A binder for this DUF3617 family protein faces a mixed chemical problem. The site's strands present backbone hydrogen-bonding groups, charged side chains and nonpolar ones close together, and any polar group that loses its water needs a new partner.

Target: MRILPPFALLSAALAWPAVSQAPGPLGAVERGQWELRSGDSPAGTVCLGDPFLLAQPQHGPQACTHEVISSDAHSVTVNYVCPGVGRGRTVLRVETPRLVQIDSQGLHNGTPFALRAQARKIGAC

Starting minibinder: QKPGERVFYLKAPAIGGINPHKIVYDMKKDEFRVYLIISPTSEKFLFIITKEEFEEILENNDVVEQ

Folding the sequences together gives this model.
Amino acid sequence: MRILPPFALLSAALAWPAVSQAPGPLGAVERGQWELRSGDSPAGTVCLGDPFLLAQPQHGPQACTHEVISSDAHSVTVNYVCPGVGRGRTVLRVETPRLVQIDSQGLHNGTPFALRAQARKIGAC
Amino acid sequence: QKPGERVFYLKAPAIGGINPHKIVYDMKKDEFRVYLIISPTSEKFLFIITKEEFEEILENNDVVEQ
């Protein structure tokens, strides 16, 4: 008489994607296709799922770590590190769920940068 | 140049650029401050870097001490 061992397979109770809850105003930021602009010039597009991706426009969609260092009703200040590439500090000002002002500064491949951009949702990905 | 500070400029590109960044080493605080140069009379503090990061900047850029 043989009793099959119970399948303890579904212990992965946290099948949630690793989307950390966005703090404060970043929680209102919509997913979708976003356009970045610097002044009047287009600076690229991004398919935005994780709003923290807006904190690293100089580094693009590569994997980086993020730390919120302050937050208020409309803005979030984020430190980010992209191992082997650089780091930055970014202020994200959420004007609407579809419009974010970006002020980012740091180091990219051993060179300092400072950029200011506007991110606007333009549609679905 | 203030006493106790050393000032470094990143050289502009050869074609008519300006020096967009300077770095001030504060000897009392042992601290490297990075500035964006906006105009001959205006600058914006950006961030503080480590000595290792400053050395990386020296390796990757043309830098002149004032």
């Amino acid at each position: 008489m043989r009793i099959l061992p119970p399948f303890a397979l579904l212990s992965a109770a946290l099948a949630w994607p690793a989307v950390s809850q966005a703090p404060g105003p970043l929680g209102a930021v919509e997913r979708g296709q976003w356009e970045l602009r610097s002044g009047d010039s287009p600076a690229g597009t991004v398919c935005l799922g994780d709003p923290f991706l807006l904190a690293q426009p100089q580094h693009g969609p590569q994997a980086c770590t993020h730390e919120v260092i302050s937050s208020d009703a409309h803005s979030v200040t984020v430190n980010y590190v992209c191992p082997g590439v650089g780091r930055g500090r970014t202020v994200l000002r959420v004007e609407t769920p579809r419009l974010v002002q970006i002020d980012s500064q740091g180091l990219h491949n051993g060179t300092p940068f400072a950029l200011r951009a506007q991110a606007r949702k333009i549609g679905a990905c | 140049q203030k006493p106790g500070e050393r000032v470094f400029y990143l050289k502009a590109p050869a074609i008519g650029g300006i020096n967009p960044h300077k770095i001030v080493y504060d000897m009392k605080k042992d601290e490297f401050r990075v500035y964006l140069i906006i105009s001959p009379t205006s600058e914006k503090f950006l961030f503080i870097i480590t000595k290792e990061e400053f050395e990386e900047i020296l390796e990757n850029n043309d830098v002149v001490e004032q």

All structures and outcomes here are computed, so each verdict reflects a modelled interface rather than a measurement.

The binder has 66 residues, and any higher number belongs to the target. Initially, its fourth strand makes backbone hydrogen bonds to Arg87 and Gln105, while its helix lies against Leu107, Gly110 and Pro112. Each mutant is made from, and compared with, the best binder so far, called the incumbent.

## Mutant 1

Problem: Helix residue Glu53 forms a salt bridge with target Arg87 and touches Leu107. What does E53D do?

Solution: Predicted affinity decreases sharply, so Glu53 stays. Aspartate keeps both contacts, but Ile48 loses its backbone hydrogen bond to Arg87. The shorter acid may hold the salt bridge at the expense of strand alignment.

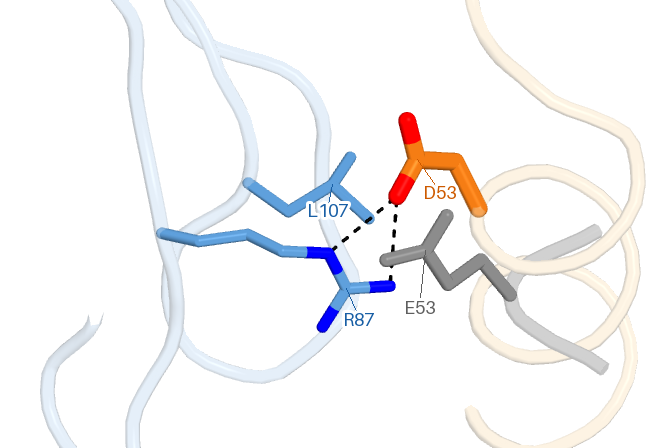
E53D, with the old side chain gray, the new one orange, and target Arg87 and Leu107 blue. Here and below, any dashes link polar atoms that lie close in one sampled model; the text counts only contacts that most of the models share.

## Mutant 2

Problem: His21, on the second strand, rests against target Pro112. How does H21F fare?

Solution: It is a predicted gain and becomes the incumbent. Phe21 touches Gly106, Leu107 and Pro112, and the pose shifts, moving Leu46's backbone bond from Gln105 to Arg89. A nonpolar ring probably suits this patch better.

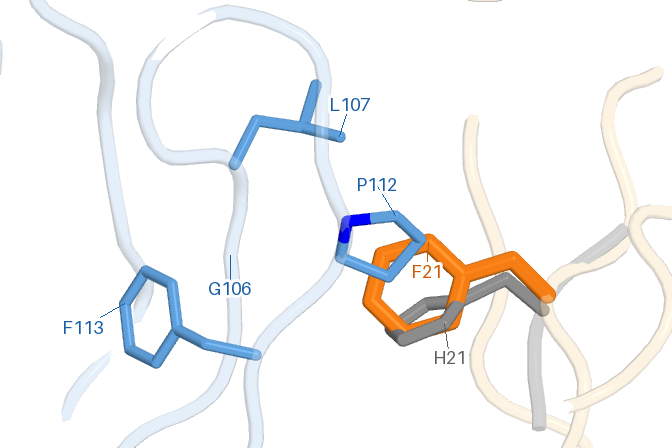
H21F near target Gly106, Leu107 and Pro112, with the old binder overlaid on the new pose.

## Mutant 3

Problem: Leu36 touches Gln105, Ile48 and Glu53 bond to Arg87, and Asn61 bonds to Gly110's backbone. What follows from L36M, I48M, E53A and N61Q?

Solution: The mutant scores far below the incumbent. It sits differently, with Ala53 against Gln105 and no lasting contact from Met36 or Gln61. Lost polar anchors may explain this, though no substitution is isolated.

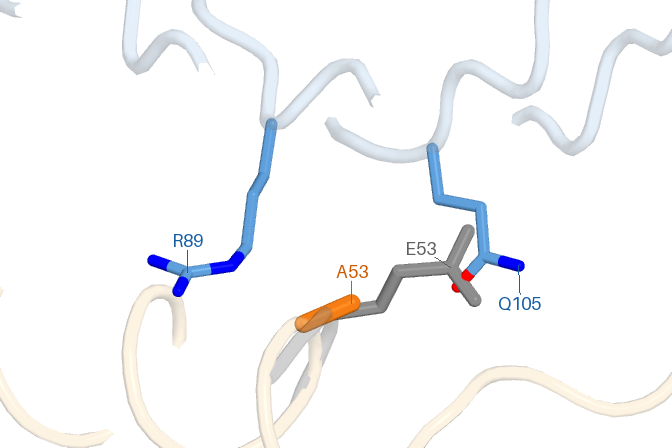
E53A near target Arg89 and Gln105, with the old binder overlaid on the new pose.

## Mutant 4

Problem: On the fourth strand, Lys44 bonds to Gln105, Phe45 grazes Arg89, and Phe47 covers Arg87, Gly88, Gly106 and Leu107. What about K44I, F45L and F47N?

Solution: Predicted binding is far weaker, and the binder cannot be placed reliably. Putting polar asparagine against Leu107 is one plausible cause.

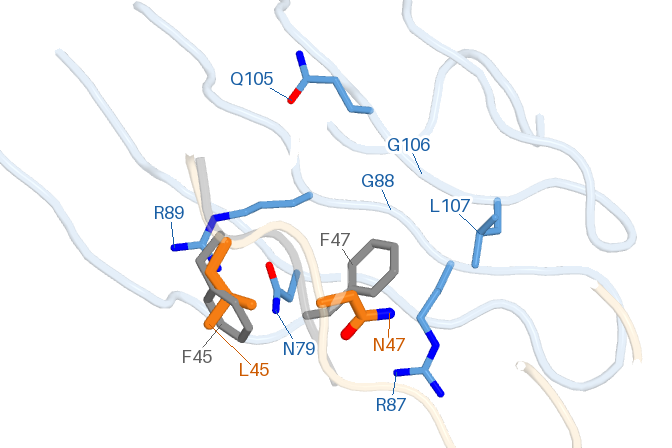
F47N and F45L overlaid on the earlier pose, near target Arg87, Arg89 and Leu107.

## Mutant 5

Problem: Phe21 and Ile57 meet Leu107, Leu46 meets Arg89 and Gln105, and Asn60 skims the target loop around Gly110. How do F21L, L46Y, I57Q and N60Q fare?

Solution: They bring a large predicted loss. No dependable arrangement emerges, so contacts cannot identify the cause.

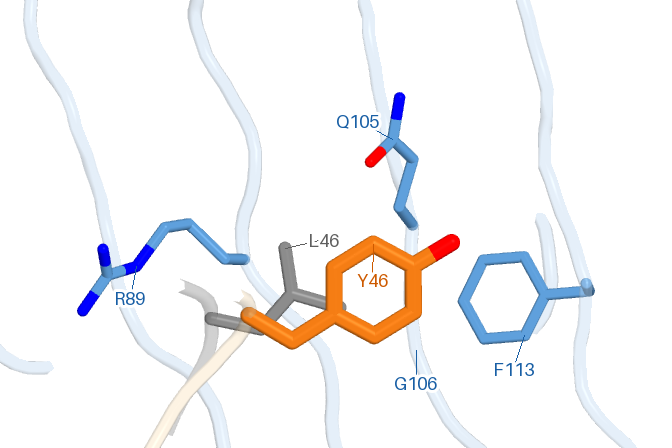
L46Y near target Arg89, Gln105, Gly106 and Phe113.

## Mutant 6

Problem: Phe45 grazes Arg89, Glu53 pairs with Arg87, and helix residues Glu56 and Ile57 touch Gly110. What comes of F45M, E53A, E56R and I57L?

Solution: Predicted affinity decreases greatly, and the binder's position is uncertain. Removing the acid that faces Arg87 is again a suspect.

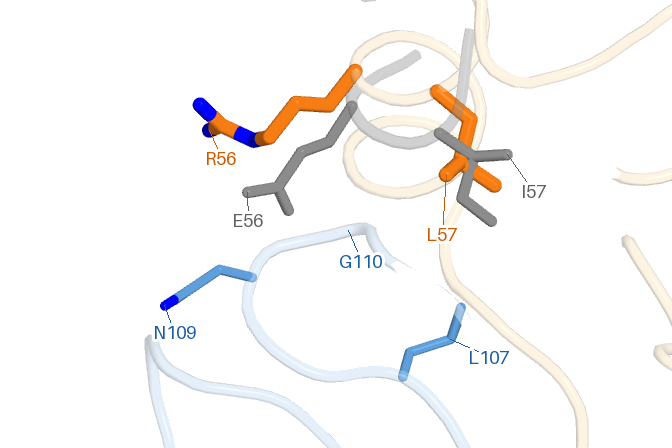
E56R and I57L overlaid on the earlier pose, near target Leu107, Asn109 and Gly110.

## Mutant 7

Problem: Ala12 and Gly16 make no lasting target contact, while Phe47 covers the patch around Gly106. What do A12V, G16S and F47M do?

Solution: The mutant is predicted to bind more tightly, and all three carry forward. Met47 touches Gly106 and Leu107 in a shifted pose, where Phe21 reaches Phe113 and Leu46's backbone bond returns to Gln105. Val12 and Ser16 stay unengaged. Flexible methionine may let the strand settle, but it is not tested alone.

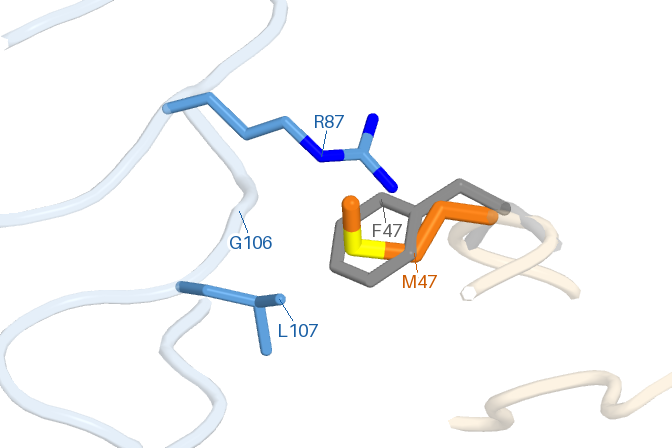
F47M near target Arg87, Gly106 and Leu107, with the old binder overlaid on the new pose.

## Mutant 8

Problem: Ile48 hydrogen-bonds to target Arg87 through its backbone. Does I48E matter?

Solution: Predicted affinity is essentially unchanged, and the incumbent stays. Glu48 makes the same bond, which presumably depends little on the side chain.

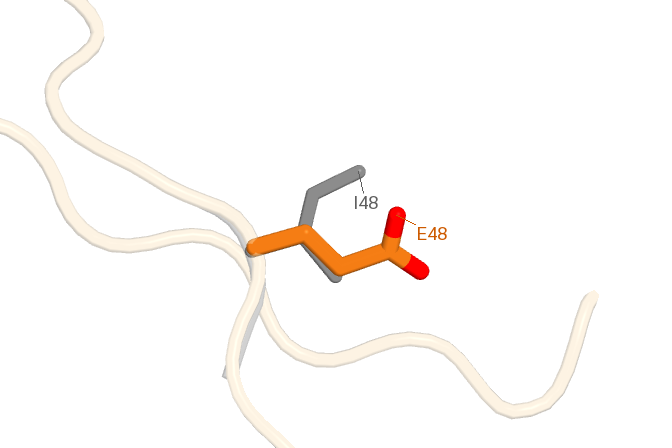
I48E, with no target residue close enough to draw.

## Mutant 9

Problem: Helix residue Asn60 brushes target Asn109 and Gly110. What does the longer amide of N60Q do?

Solution: It scores about level with the incumbent and is not kept. Gln60 lies more fully against Gly110, but that contact apparently adds little.

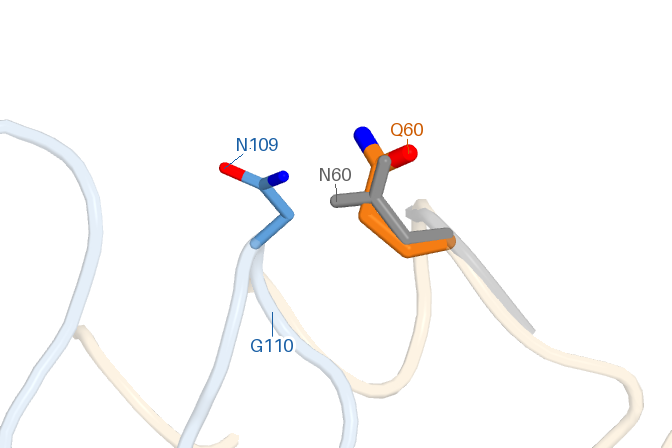
N60Q near target Asn109 and Gly110.

## Mutant 10

Problem: Phe21 now lies against target Pro112 and Phe113. How does the reversal F21H fare in this pose?

Solution: Predicted binding is weaker, so Phe21 stays. Histidine touches only Pro112, and Asn61 no longer rests on Thr111. This supports a preference for a nonpolar ring here.

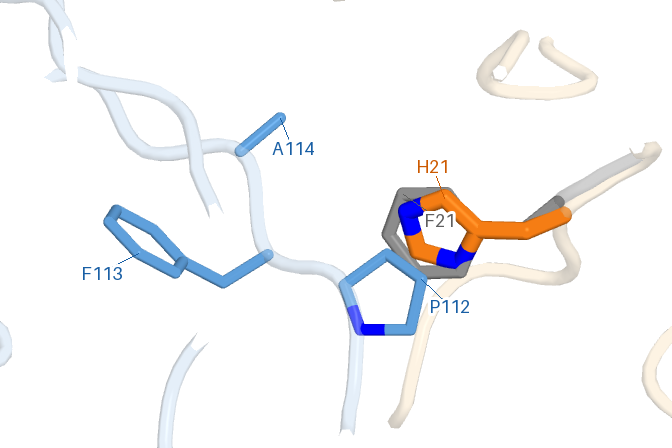
F21H near target Pro112, Phe113 and Ala114.

## Mutant 11

Problem: Ile15 and Asp62 in loops, and Glu59 in the helix, lack persistent target contacts, while Ile48 bonds to Arg87. What about I15P, I48E, E59K and D62K?

Solution: Predicted affinity increases, making this the incumbent. The substituted residues gain no contacts, but Val12 reaches Thr111, Phe21 reaches Ala114, and Asn19 bonds to Ala114's backbone. Leu46 loses Ala114, and Glu56 eases off Gly110. Since I48E alone is neutral, the effect may be indirect, perhaps through proline stiffening its loop.

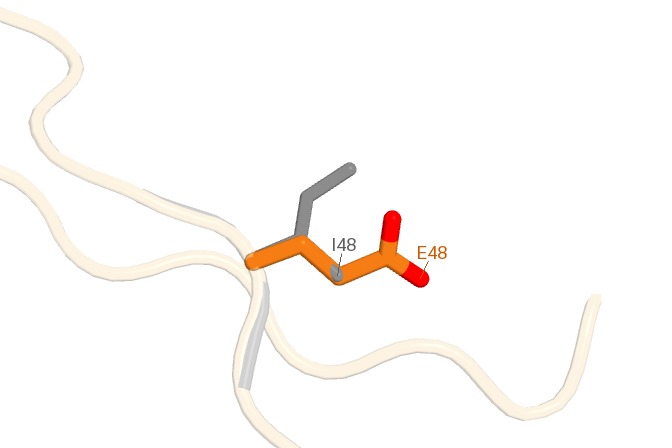
I48E in this mutant, with no target residue near enough to show.

## Mutant 12

Problem: Leu46 meets target Gln105 through packing and a backbone bond. What does L46F do?

Solution: It is a predicted loss. Phe46 adds contacts with Gly106 and Phe113, but Phe21 loses Phe113 and Ala114, and Asn19's bond disappears. The two binder rings seem to compete for one surface.

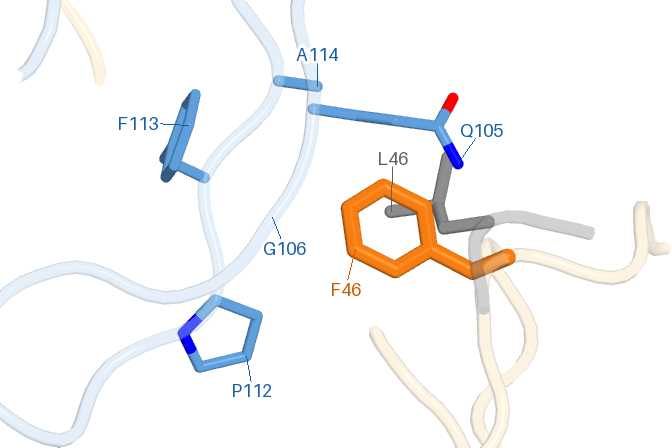
L46F near target Gln105, Gly106, Phe113 and Ala114.

## Mutant 13

Problem: Leu46 and Glu48 make backbone bonds to Gln105 and Arg87, while Glu56 and Asn60 skim Gly110. What follows from L46V, E48Y, E56D and N60Y?

Solution: Predicted binding hardly changes, and the incumbent stays. Those contacts persist, and Phe45 adds a backbone bond to Gln105. Backbone bonds and glancing contacts evidently allow some variety in side chains.

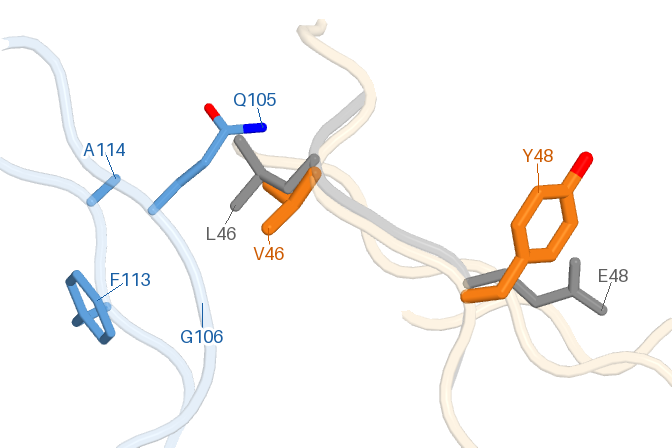
L46V and E48Y, with target Gln105, Gly106, Phe113 and Ala114.

## Mutant 14

Problem: Leu10 and Phe21 share Pro112, loop residue Ile49 touches Leu107, and Glu56 grazes Gly110. How do L10G, F21Y, I49V and E56Y fare?

Solution: The mutant is predicted to bind much more weakly. Gly10 loses contact, Tyr21 keeps only Pro112, and Val49 scarcely reaches Leu107. Thinner nonpolar packing probably outweighs Tyr56's contacts with Asn109 and Gly110.

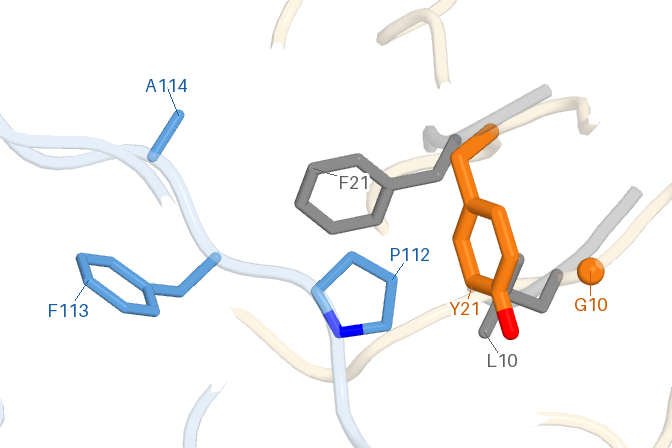
F21Y and L10G near target Pro112, Phe113 and Ala114.

## Mutant 15

Problem: Binder Ser16 brushes target Ser38. Phe21 and Ile57 press on Pro112, which Val34 just reaches. What do S16N, F21W, V34L and I57Q do?

Solution: Predicted affinity decreases steeply. Trp21 preserves the ring's contacts, Leu34 meets Pro112, and Gln57 bonds to Gly110's backbone. However, Asn19 and Asn61 lose their bonds to the target backbone, and Ile49 leaves Leu107. Added bulk or polarity around Pro112 may disturb the fit.

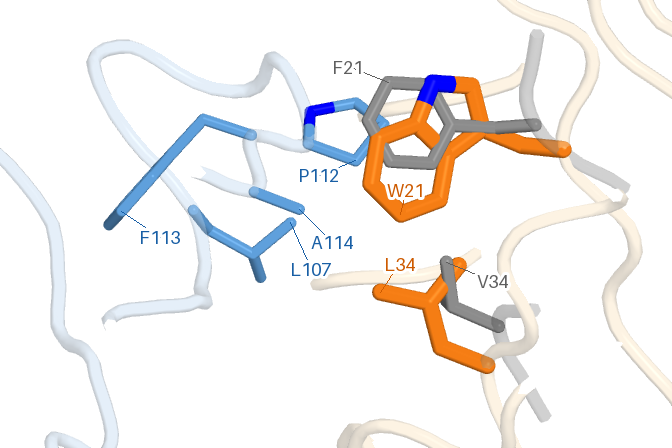
F21W and V34L near target Leu107, Pro112, Phe113 and Ala114.

## Mutant 16

Problem: Val12 touches Thr111, Phe21 spans Pro112 to Ala114, and Met47 and Glu53 both meet Arg87 and Leu107. What comes of V12N, F21I, M47P and E53W?

Solution: The result is a large predicted loss. The binder adopts another pose, with all four positions disengaged. Proline, which lacks a backbone NH and fits strands poorly, may contribute.

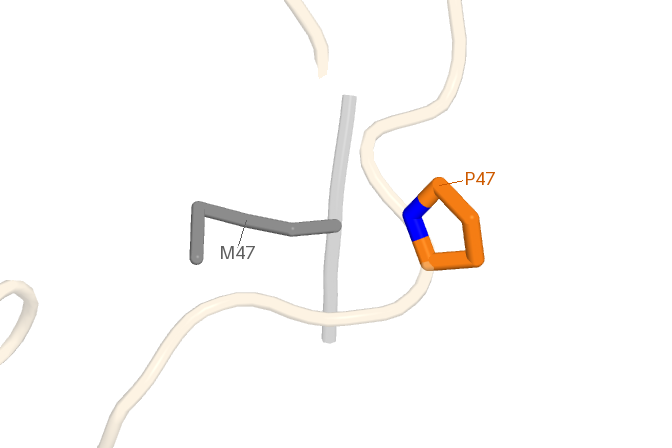
M47P, with the old binder overlaid on the new pose and no target residue close enough to draw.

## Mutant 17

Problem: On the third strand, Val34 and Leu36 lightly touch Pro112 and Ala114, respectively, while helix residue Glu53 pairs with Arg87. What about V34A, L36F and E53I?

Solution: This scores far below the incumbent and yields no trustworthy placement. Isoleucine cannot form the salt bridge, a likely but unproven cause.

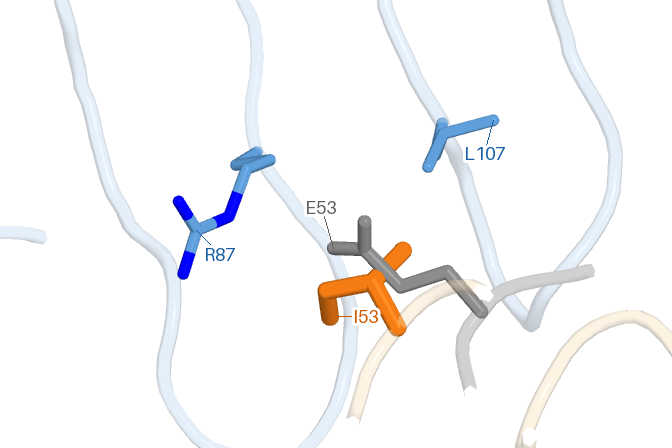
E53I near target Arg87 and Leu107.

## Mutant 18

Problem: Asn19 bonds to Ala114, Glu53 pairs with Arg87, and Glu56 skims Gly110. How do N19Y, E53Y and E56V fare?

Solution: Predicted binding is much weaker. Tyr19 rests on Ala114, and Tyr53 touches Leu107 and bonds to Gly110. Yet the Arg87 salt bridge is gone, as are Lys44's bridge to Asp103 and Leu46's backbone bond. The new packing apparently cannot replace these polar links.

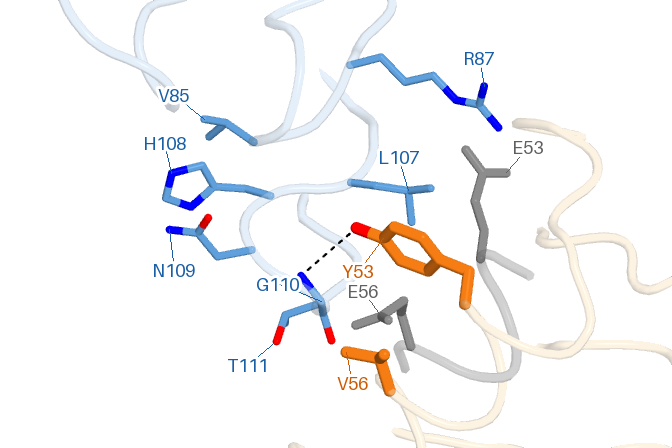
E53Y and E56V near target Arg87, Leu107 and Gly110.

## Mutant 19

Problem: Leu36 grazes Ala114, Ile49 touches Leu107, Glu53 pairs with Arg87, and Glu56 brushes Gly110. What do L36F, I49V, E53K and E56L do?

Solution: They bring a large predicted loss, although Phe36 and Leu56 make fuller contact. Lys53 puts positive charge beside Arg87, which loses its contacts with Met47 and Glu48. Repulsion probably contributes, as may Val49's looser hold on Leu107.

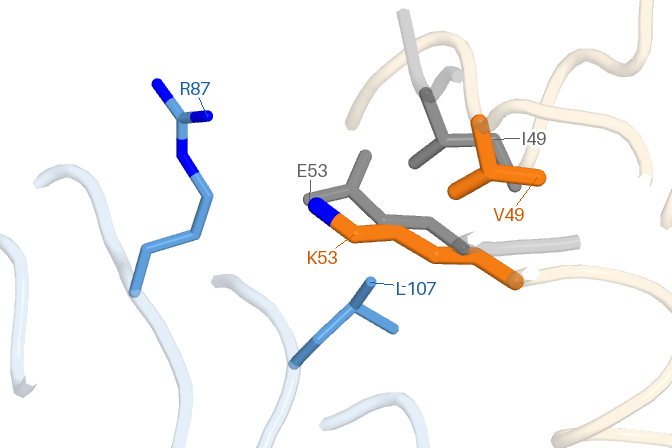
E53K and I49V near target Arg87 and Leu107.

## What the target wants

The best design is mutant 11, carrying A12V, I15P, G16S, H21F, F47M, I48E, E59K and D62K. It is predicted to bind far more tightly than the start, with a confidently modelled interface.

Final sequence: QKPGERVFYLKVPAPSGINPFKIVYDMKKDEFRVYLIISPTSEKFLMEITKEEFEEILKNNKVVEQ

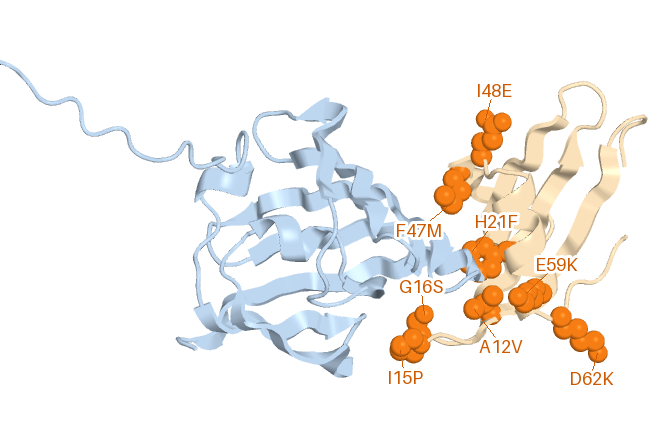
The final complex, with the target pale blue, the binder pale orange and side chains that differ from the start as orange spheres.

The predictions favor a binder strand whose backbone bonds to target Gln105 and Arg87 at positions 46 and 48. Position 48 accepts varied side chains, while 46 suits leucine or valine better than phenylalanine. Salt bridges flank this pairing, from Lys44 to Asp103 and from Glu53 to Arg87. Every mutant lacking Glu53 shows a large predicted loss, although only aspartate is tested alone.

They also favor nonpolar cover: Phe21 across target Pro112 to Ala114, Leu10 and Ile57 on Pro112, and Met47 and Ile49 on Leu107. Of these, only Phe21 is supported by single substitutions. Asn19 and Asn61 add hydrogen bonds to the target backbone, while helix position 60 is permissive.

The predictions argue against shortening, removing or reversing the acid at 53, putting a polar ring at 21, or adding bulk that gains contacts by displacing existing ones.